Engineer: The target is a high-potential iron-sulfur protein from Gammaproteobacteria.
Target sequence: MPTRRNFLKTTAGLALIPLVNLPVTARAAEKVTEDDPTAMAMKYHHDATAAPRADKSGTAAADQFCHNCQFYTAADEGWGGCALFQNRLVAAEGWCIGWVPKAG
Starting antibody Fv, numbered sequentially along each chain: VH: EVQLVQSGAEVKKPGESLKISCKGSGYNFANSFIGWVRQMPGKGLEWMGIIFPVAGYTRYSPSFQGQVTISADKSISTAYLQWSSLKASDTAMYYCARVEIDGGDFTPDIWGQGTMVTVSS VL: DIQMTQSPSTLSASVGDRVTITCRASQSISSYLAWYQQRPGKAPKLLIYKASSLQSGVPSRFSGSGSGTEFTLTISSLQPDDFATYYCQHTDIPPTPLTFGQGTKVEIK

Analyst: All structures and outcomes here are computed predictions, plausible but unconfirmed by measurement.

Engineer: Does the mutant with heavy Phe52Tyr, heavy Ala55Pro and light Tyr32Trp lose affinity?

Analyst: Yes, it is predicted to, so the starting design remains the parent. There, heavy Phe52 packs against target Thr38, Met42 and Leu84, heavy Ala55 against target Leu84 and Gln86, and light Tyr32 against target Lys56. The mutant has no reliable pose. A hydroxyl may suit that largely nonpolar patch poorly, or proline may strain the loop.

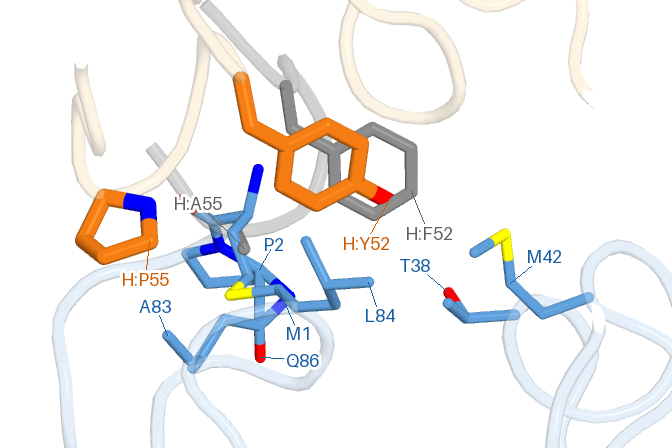
Heavy Phe52Tyr and Ala55Pro near target Thr38, Met42 and Leu84, with old side chains gray, new ones orange and the target blue. Dashes in these pictures mark polar contacts in a single prediction; the text goes by what most predictions agree on, which may be fewer bonds.

Engineer: Do heavy Ala55Thr and Phe106Tyr with light Ser30Glu and Pro95Arg make a better binder?

Analyst: No, it is predicted comparable, and the parent stays. The pose shifts, with heavy Thr55 hydrogen-bonding to target Leu84 and Gln86. Heavy Tyr106 keeps phenylalanine's contact with target Val100 and adds hydrogen bonds to Lys56 and the Trp99 backbone. Both light positions lose faint contacts. The new bonds may only repay the cost of shedding water.

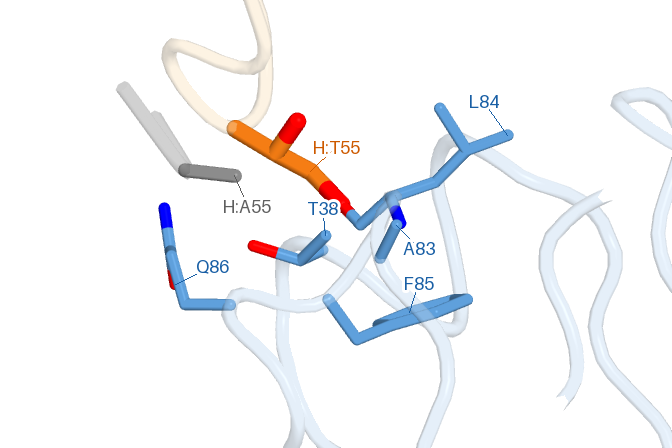
Heavy Ala55Thr near target Leu84 and Gln86.

Engineer: Is heavy Ile101Val with Phe106Trp likely to gain or lose affinity?

Analyst: Likely to gain, and this becomes the parent. Heavy Val101 still rests on target Ile97, while heavy Trp106 covers target Gly98 as well as Val100. Elsewhere, heavy Arg59 gains a hydrogen bond to target Gln70, and light Tyr32 to the target Asp55 backbone. The broader ring plausibly fills space better, though neither mutation is tested alone.

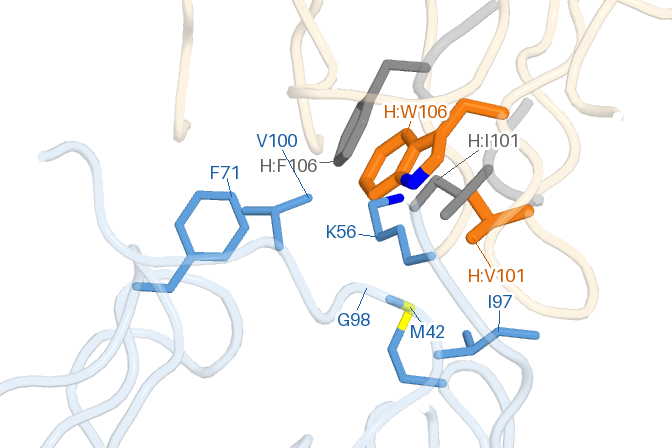
Heavy Phe106Trp and Ile101Val near target Ile97, Gly98 and Val100.

Engineer: Do heavy Val54Leu and Gly103Leu make it stick better?

Analyst: No, predicted binding is worse, so both are dropped. Heavy position 54 keeps its backbone hydrogen bond to target Gln86 and now touches Thr38. Heavy Leu103 meets target Pro52, whereas glycine grazed Ala54 and Ile97. These contacts don't explain the loss; perhaps the loop needs glycine's flexibility.

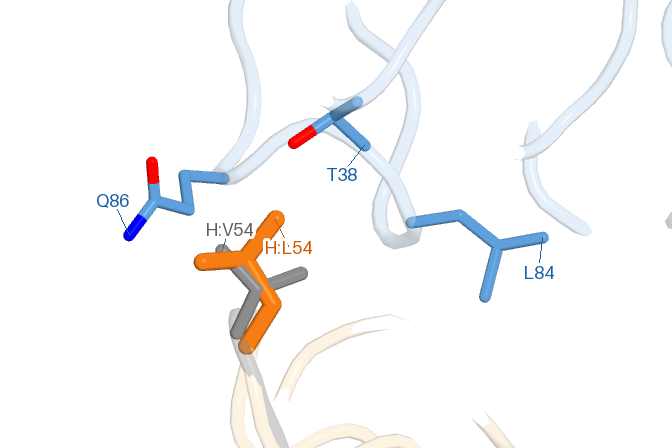
Heavy Val54Leu near target Thr38 and Gln86.

Engineer: Estimate the effect of heavy Ala55Gln and Gly104Glu with light Asp92Gln and Ile93Asn.

Analyst: They likely impair binding severely, leaving no trustworthy pose. In the parent, which stays, heavy Ala55 sits against target Leu84, and the heavy Gly104 backbone bonds to target Lys56. Light Asp92 bonds to the target Ser57 backbone, and light Ile93 brushes Lys56. Long side chains may not fit where alanine and glycine sit.

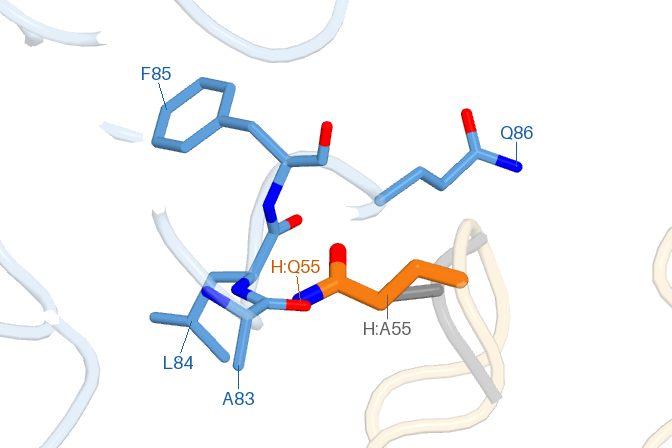
Heavy Ala55Gln, overlaid on the parent's pose, near target Leu84 and Gln86.

Engineer: Is affinity lost with heavy Val54Gln, heavy Asp102Val and light Ile93Leu?

Analyst: Yes, the predicted loss is large, and the parent stands. Heavy Val54 bonds to target Gln86 through its backbone, heavy Asp102 skims target Lys43 and Ile97, and light Ile93 skims Lys56. The mutant's placement is uncertain, but removing a negative charge near a lysine could hurt.

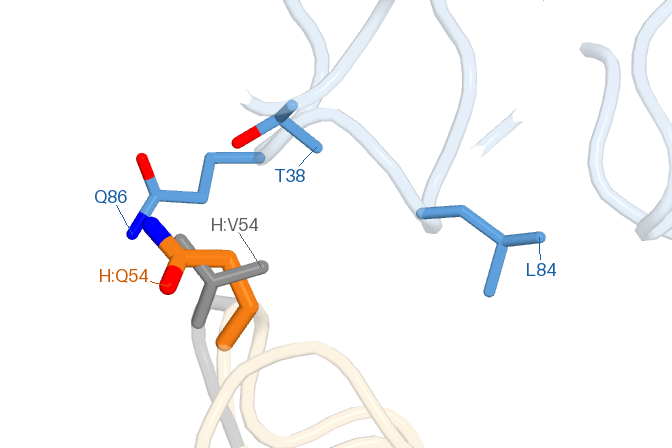
Heavy Val54Gln near target Thr38, Leu84 and Gln86.

Engineer: Are light Tyr32Met, Asp92Ser and Ile93Thr predicted to give a better binder?

Analyst: No, a far worse one, with no dependable pose, so none is kept. The parent's light Tyr32 and Asp92 hydrogen-bond to the backbone of target Asp55 and Ser57, with light Ile93 just reaching Lys56. Changing all three may loosen the hold on that loop.

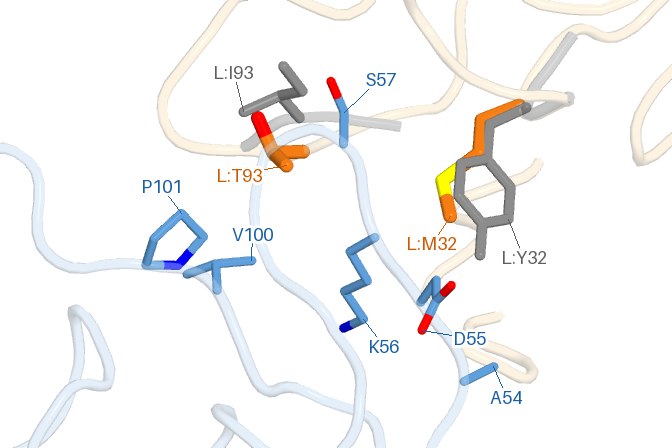
Light Tyr32Met and Ile93Thr near target Asp55, Lys56 and Ser57.

Engineer: Assess heavy Phe52Ile with Val54Trp: gain or loss?

Analyst: Likely a large loss, and the parent is unchanged. Isoleucine replaces the flat ring lying across target Thr38, Met42 and Leu84, while tryptophan may crowd the backbone bond to target Gln86. No convincing pose emerges to tell these possibilities apart.

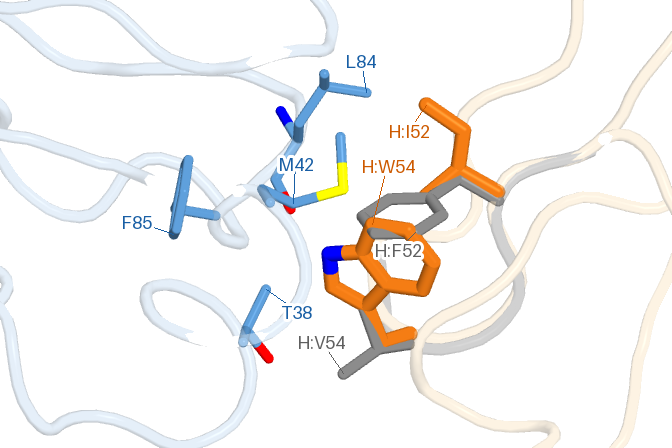
Heavy Val54Trp and Phe52Ile, overlaid on the parent's pose, near target Thr38, Met42 and Leu84.

Engineer: Does it stick better with heavy Asn31Tyr, Val54Leu and Asp102Trp plus light Pro95Leu?

Analyst: No, modelled binding is much worse and the pose unresolved, so all are discarded. In the parent, heavy Asn31 hydrogen-bonds to target Thr38 and packs against Ala41, while light Pro95 has no stable contact. The added bulk there or near target Gln86 and Lys43 may be too much.

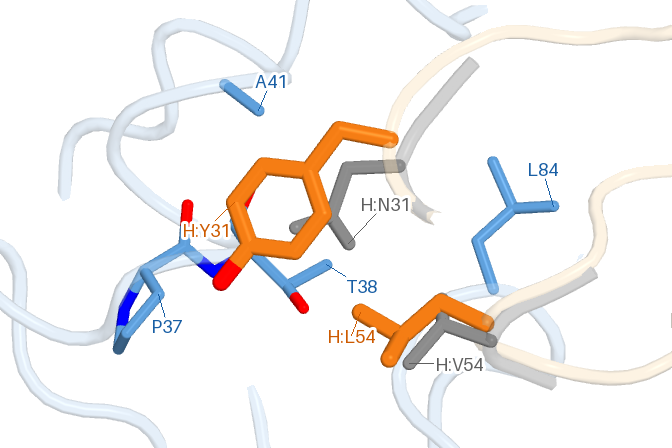
Heavy Asn31Tyr and Val54Leu, overlaid on the parent's pose, near target Thr38, Ala41 and Leu84.

Engineer: Do heavy Tyr57Asn, light Ser28Ile and light Asp92Arg improve, impair or maintain binding?

Analyst: They likely impair it greatly, with no credible pose, and the parent stays. Heavy Tyr57 packs against target Phe71 and Ala83, a surface asparagine would struggle to cover. Light Ser28 and Asp92 both hydrogen-bond to target Ser57, and arginine puts a positive charge near target Lys56.

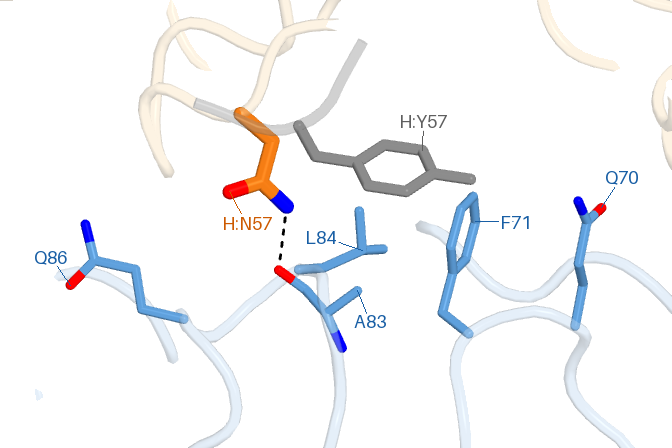
Heavy Tyr57Asn near target Phe71 and Ala83.

Engineer: Do heavy Asn31Ser, Phe33Ile and Ala55Gly with light Pro94Ala cost affinity?

Analyst: Yes, a great deal by prediction, so none carries forward. The parent's heavy Asn31 meets target Thr38 and Ala41, heavy Phe33 and Ala55 share target Leu84, and light Pro94 grazes target Val100. Every replacement is smaller, which could leave gaps, though the mutant cannot be placed reliably.

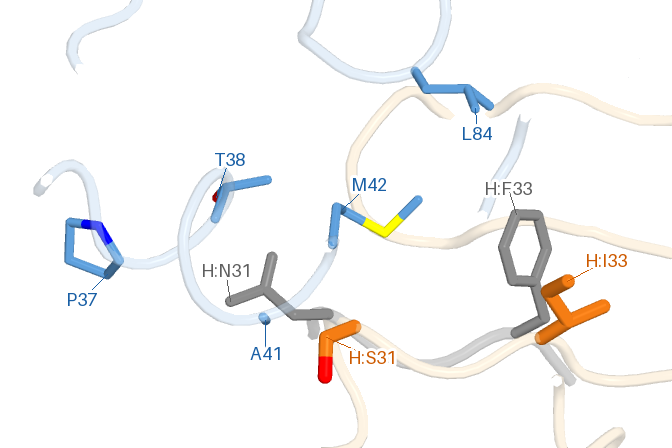
Heavy Asn31Ser and Phe33Ile near target Thr38, Met42 and Leu84.

Engineer: Is heavy Asn31Ser with Phe52Tyr the better binder?

Analyst: No, it is predicted far worse, without a settled pose, and the parent holds. Both original residues contact target Thr38. Serine shortens one, and tyrosine adds a hydroxyl near target Met42 and Leu84. Each has already appeared in a losing mutant, so either could be responsible.

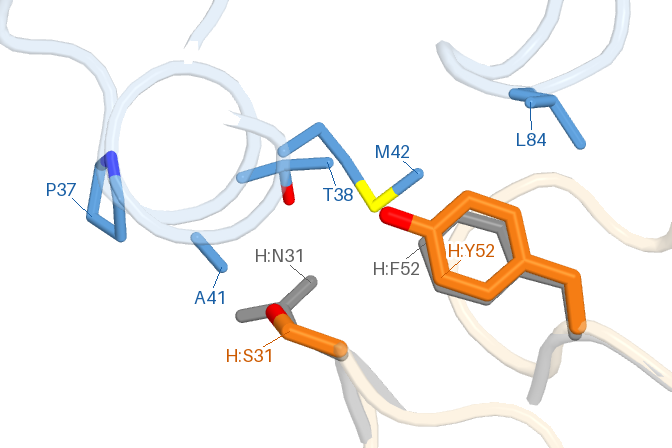
Heavy Phe52Tyr and Asn31Ser, overlaid on the parent's pose, near target Thr38 and Met42.

Engineer: Should heavy Phe52Trp with light Asp92Glu gain or lose affinity?

Analyst: It likely loses heavily, and is set aside. Both preserve the chemistry but add size, one against target Thr38, Met42 and Leu84, the other at the bond to target Ser57. The pose becomes indeterminate, suggesting that at least one site needs a precise fit.

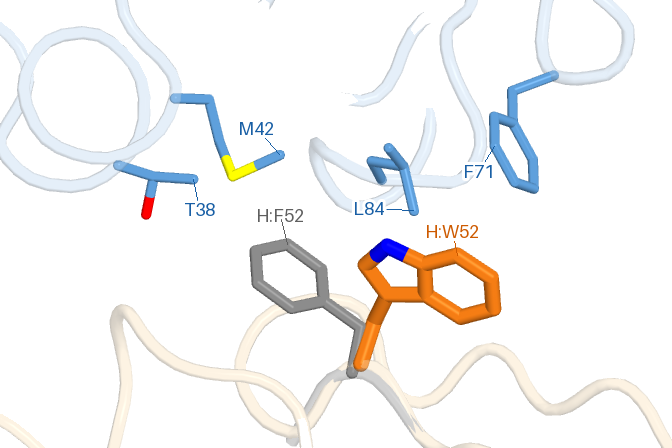
Heavy Phe52Trp, overlaid on the parent's pose, near target Met42 and Leu84.

Engineer: Do heavy Glu100Asp and Asp105Glu with light Ser53Thr and Thr96Leu make it stick better?

Analyst: Yes, predicted binding improves, and all four enter the parent. None touches the target consistently before or after, so contacts don't explain it. An indirect effect on loop shape is possible.

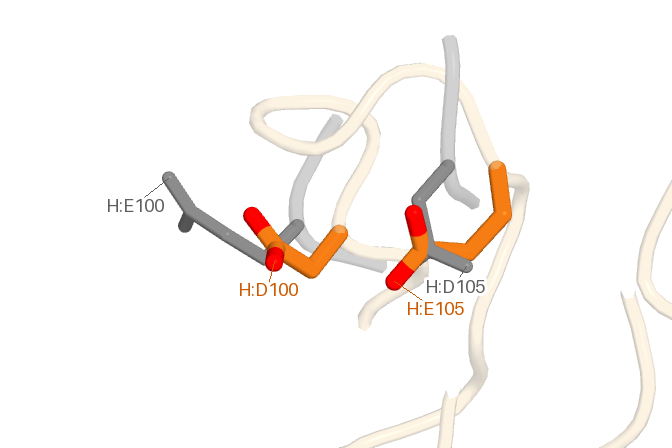
Heavy Glu100Asp and Asp105Glu, with no target residue close enough to show.

Engineer: Estimate what heavy Arg59Leu does to binding.

Analyst: It likely improves it, and becomes the parent. Arginine's hydrogen bond to target Gln70 gives way to leucine packing against target Phe71, and heavy Asp102 now presses on target Ile97. This lone mutation earns the credit, probably because a nonpolar side chain suits the aromatic ring better than a flexible, charged one.

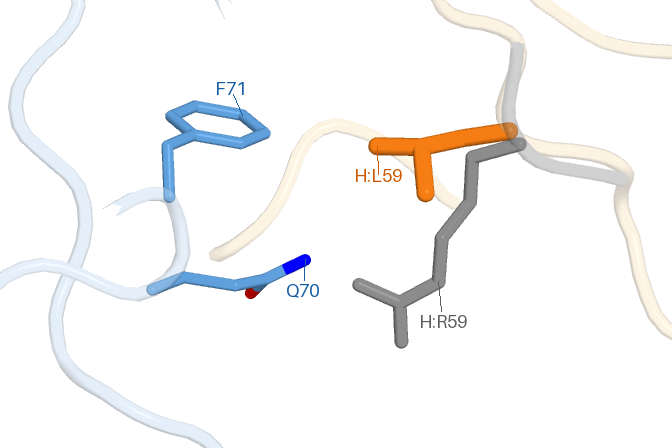
Heavy Arg59Leu near target Gln70 and Phe71.

Engineer: Does heavy Asn31Gln with light Tyr32Asn and Ile93Tyr lose affinity?

Analyst: No, it is expected to gain, making it the parent. Heavy Gln31 loses the hydrogen bond to target Thr38 but still packs there and on Ala41. Light Asn32 gives up target Asp55 and Lys56, only brushing Ser57. Light Tyr93, unlike the isoleucine, packs against target Val100 and bonds through its backbone to Lys56. That may outweigh the losses, though it isn't isolated.

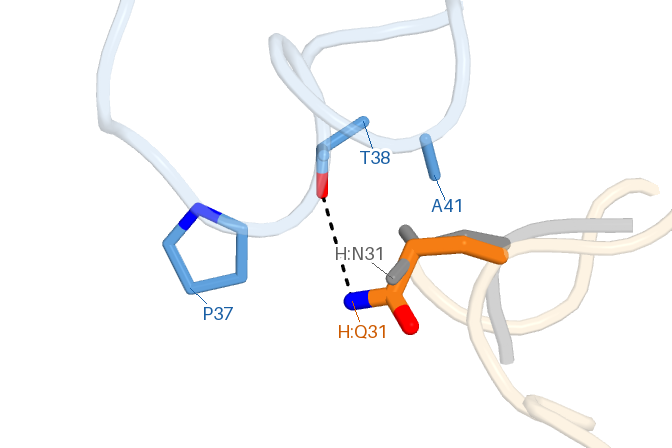
Heavy Asn31Gln near target Pro37, Thr38 and Ala41.

Engineer: Do heavy Phe52Leu, Tyr57Phe, Val101Ile and Trp106Ile give a better binder?

Analyst: No, it is predicted far worse, in a different pose, and the parent stays. Heavy Leu52 leaves target Thr38 and Leu84, meeting Ala41 and Met42. Heavy Phe57 moves from target Phe71 and Ala83 to Leu84. Heavy Ile101 retains target Ile97, but heavy Ile106 loses tryptophan's contacts with target Phe71 and Val100. Removing two aromatic rings plausibly unseats the antibody.

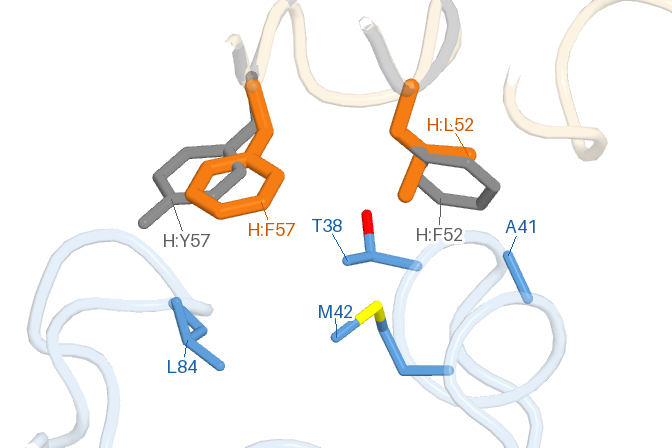
Heavy Phe52Leu and Tyr57Phe, with the parent overlaid on the new pose, near target Ala41, Met42 and Leu84.

Engineer: Which design comes out best?

Analyst: The current parent, predicted to bind far better than the start, with a confidently modelled interface. It carries heavy Asn31Gln, Arg59Leu, Glu100Asp, Ile101Val, Asp105Glu and Phe106Trp, and light Tyr32Asn, Ser53Thr, Ile93Tyr and Thr96Leu.
Its sequence: VH: EVQLVQSGAEVKKPGESLKISCKGSGYNFAQSFIGWVRQMPGKGLEWMGIIFPVAGYTLYSPSFQGQVTISADKSISTAYLQWSSLKASDTAMYYCARVDVDGGEWTPDIWGQGTMVTVSS VL: DIQMTQSPSTLSASVGDRVTITCRASQSISSNLAWYQQRPGKAPKLLIYKASTLQSGVPSRFSGSGSGTEFTLTISSLQPDDFATYYCQHTDYPPLPLTFGQGTKVEIK

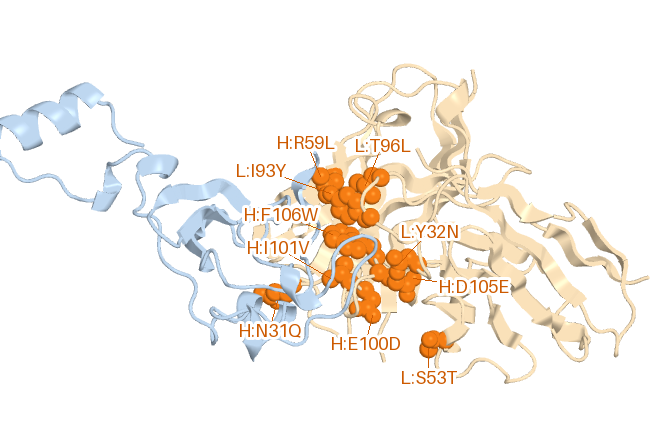
The whole final complex, target pale blue and binder pale orange, with mutated side chains as orange spheres.

Engineer: What does this target want from a binder?

Analyst: The predictions favor aromatic and nonpolar cover. Heavy Phe33 and Phe52 sit on target Leu84, with Phe52 also spanning Thr38 and Met42. Heavy Tyr57, Leu59 and Trp106 surround target Phe71, heavy Trp106 and light Tyr93 cover target Val100, and heavy Val101 meets target Ile97.

They also favor compact residues at heavy 54 and 55 beside target Gln86, and glycine at heavy 104 bonding to target Lys56. Aspartates suit heavy 102, which forms a salt bridge with target Lys43, and light 92, which bonds to target Ser57.

They argue against replacing heavy Phe52 or light Asp92, enlarging heavy Val54, or stripping the aromatic rings. Those changes always come with other mutations, so each warning is an inference.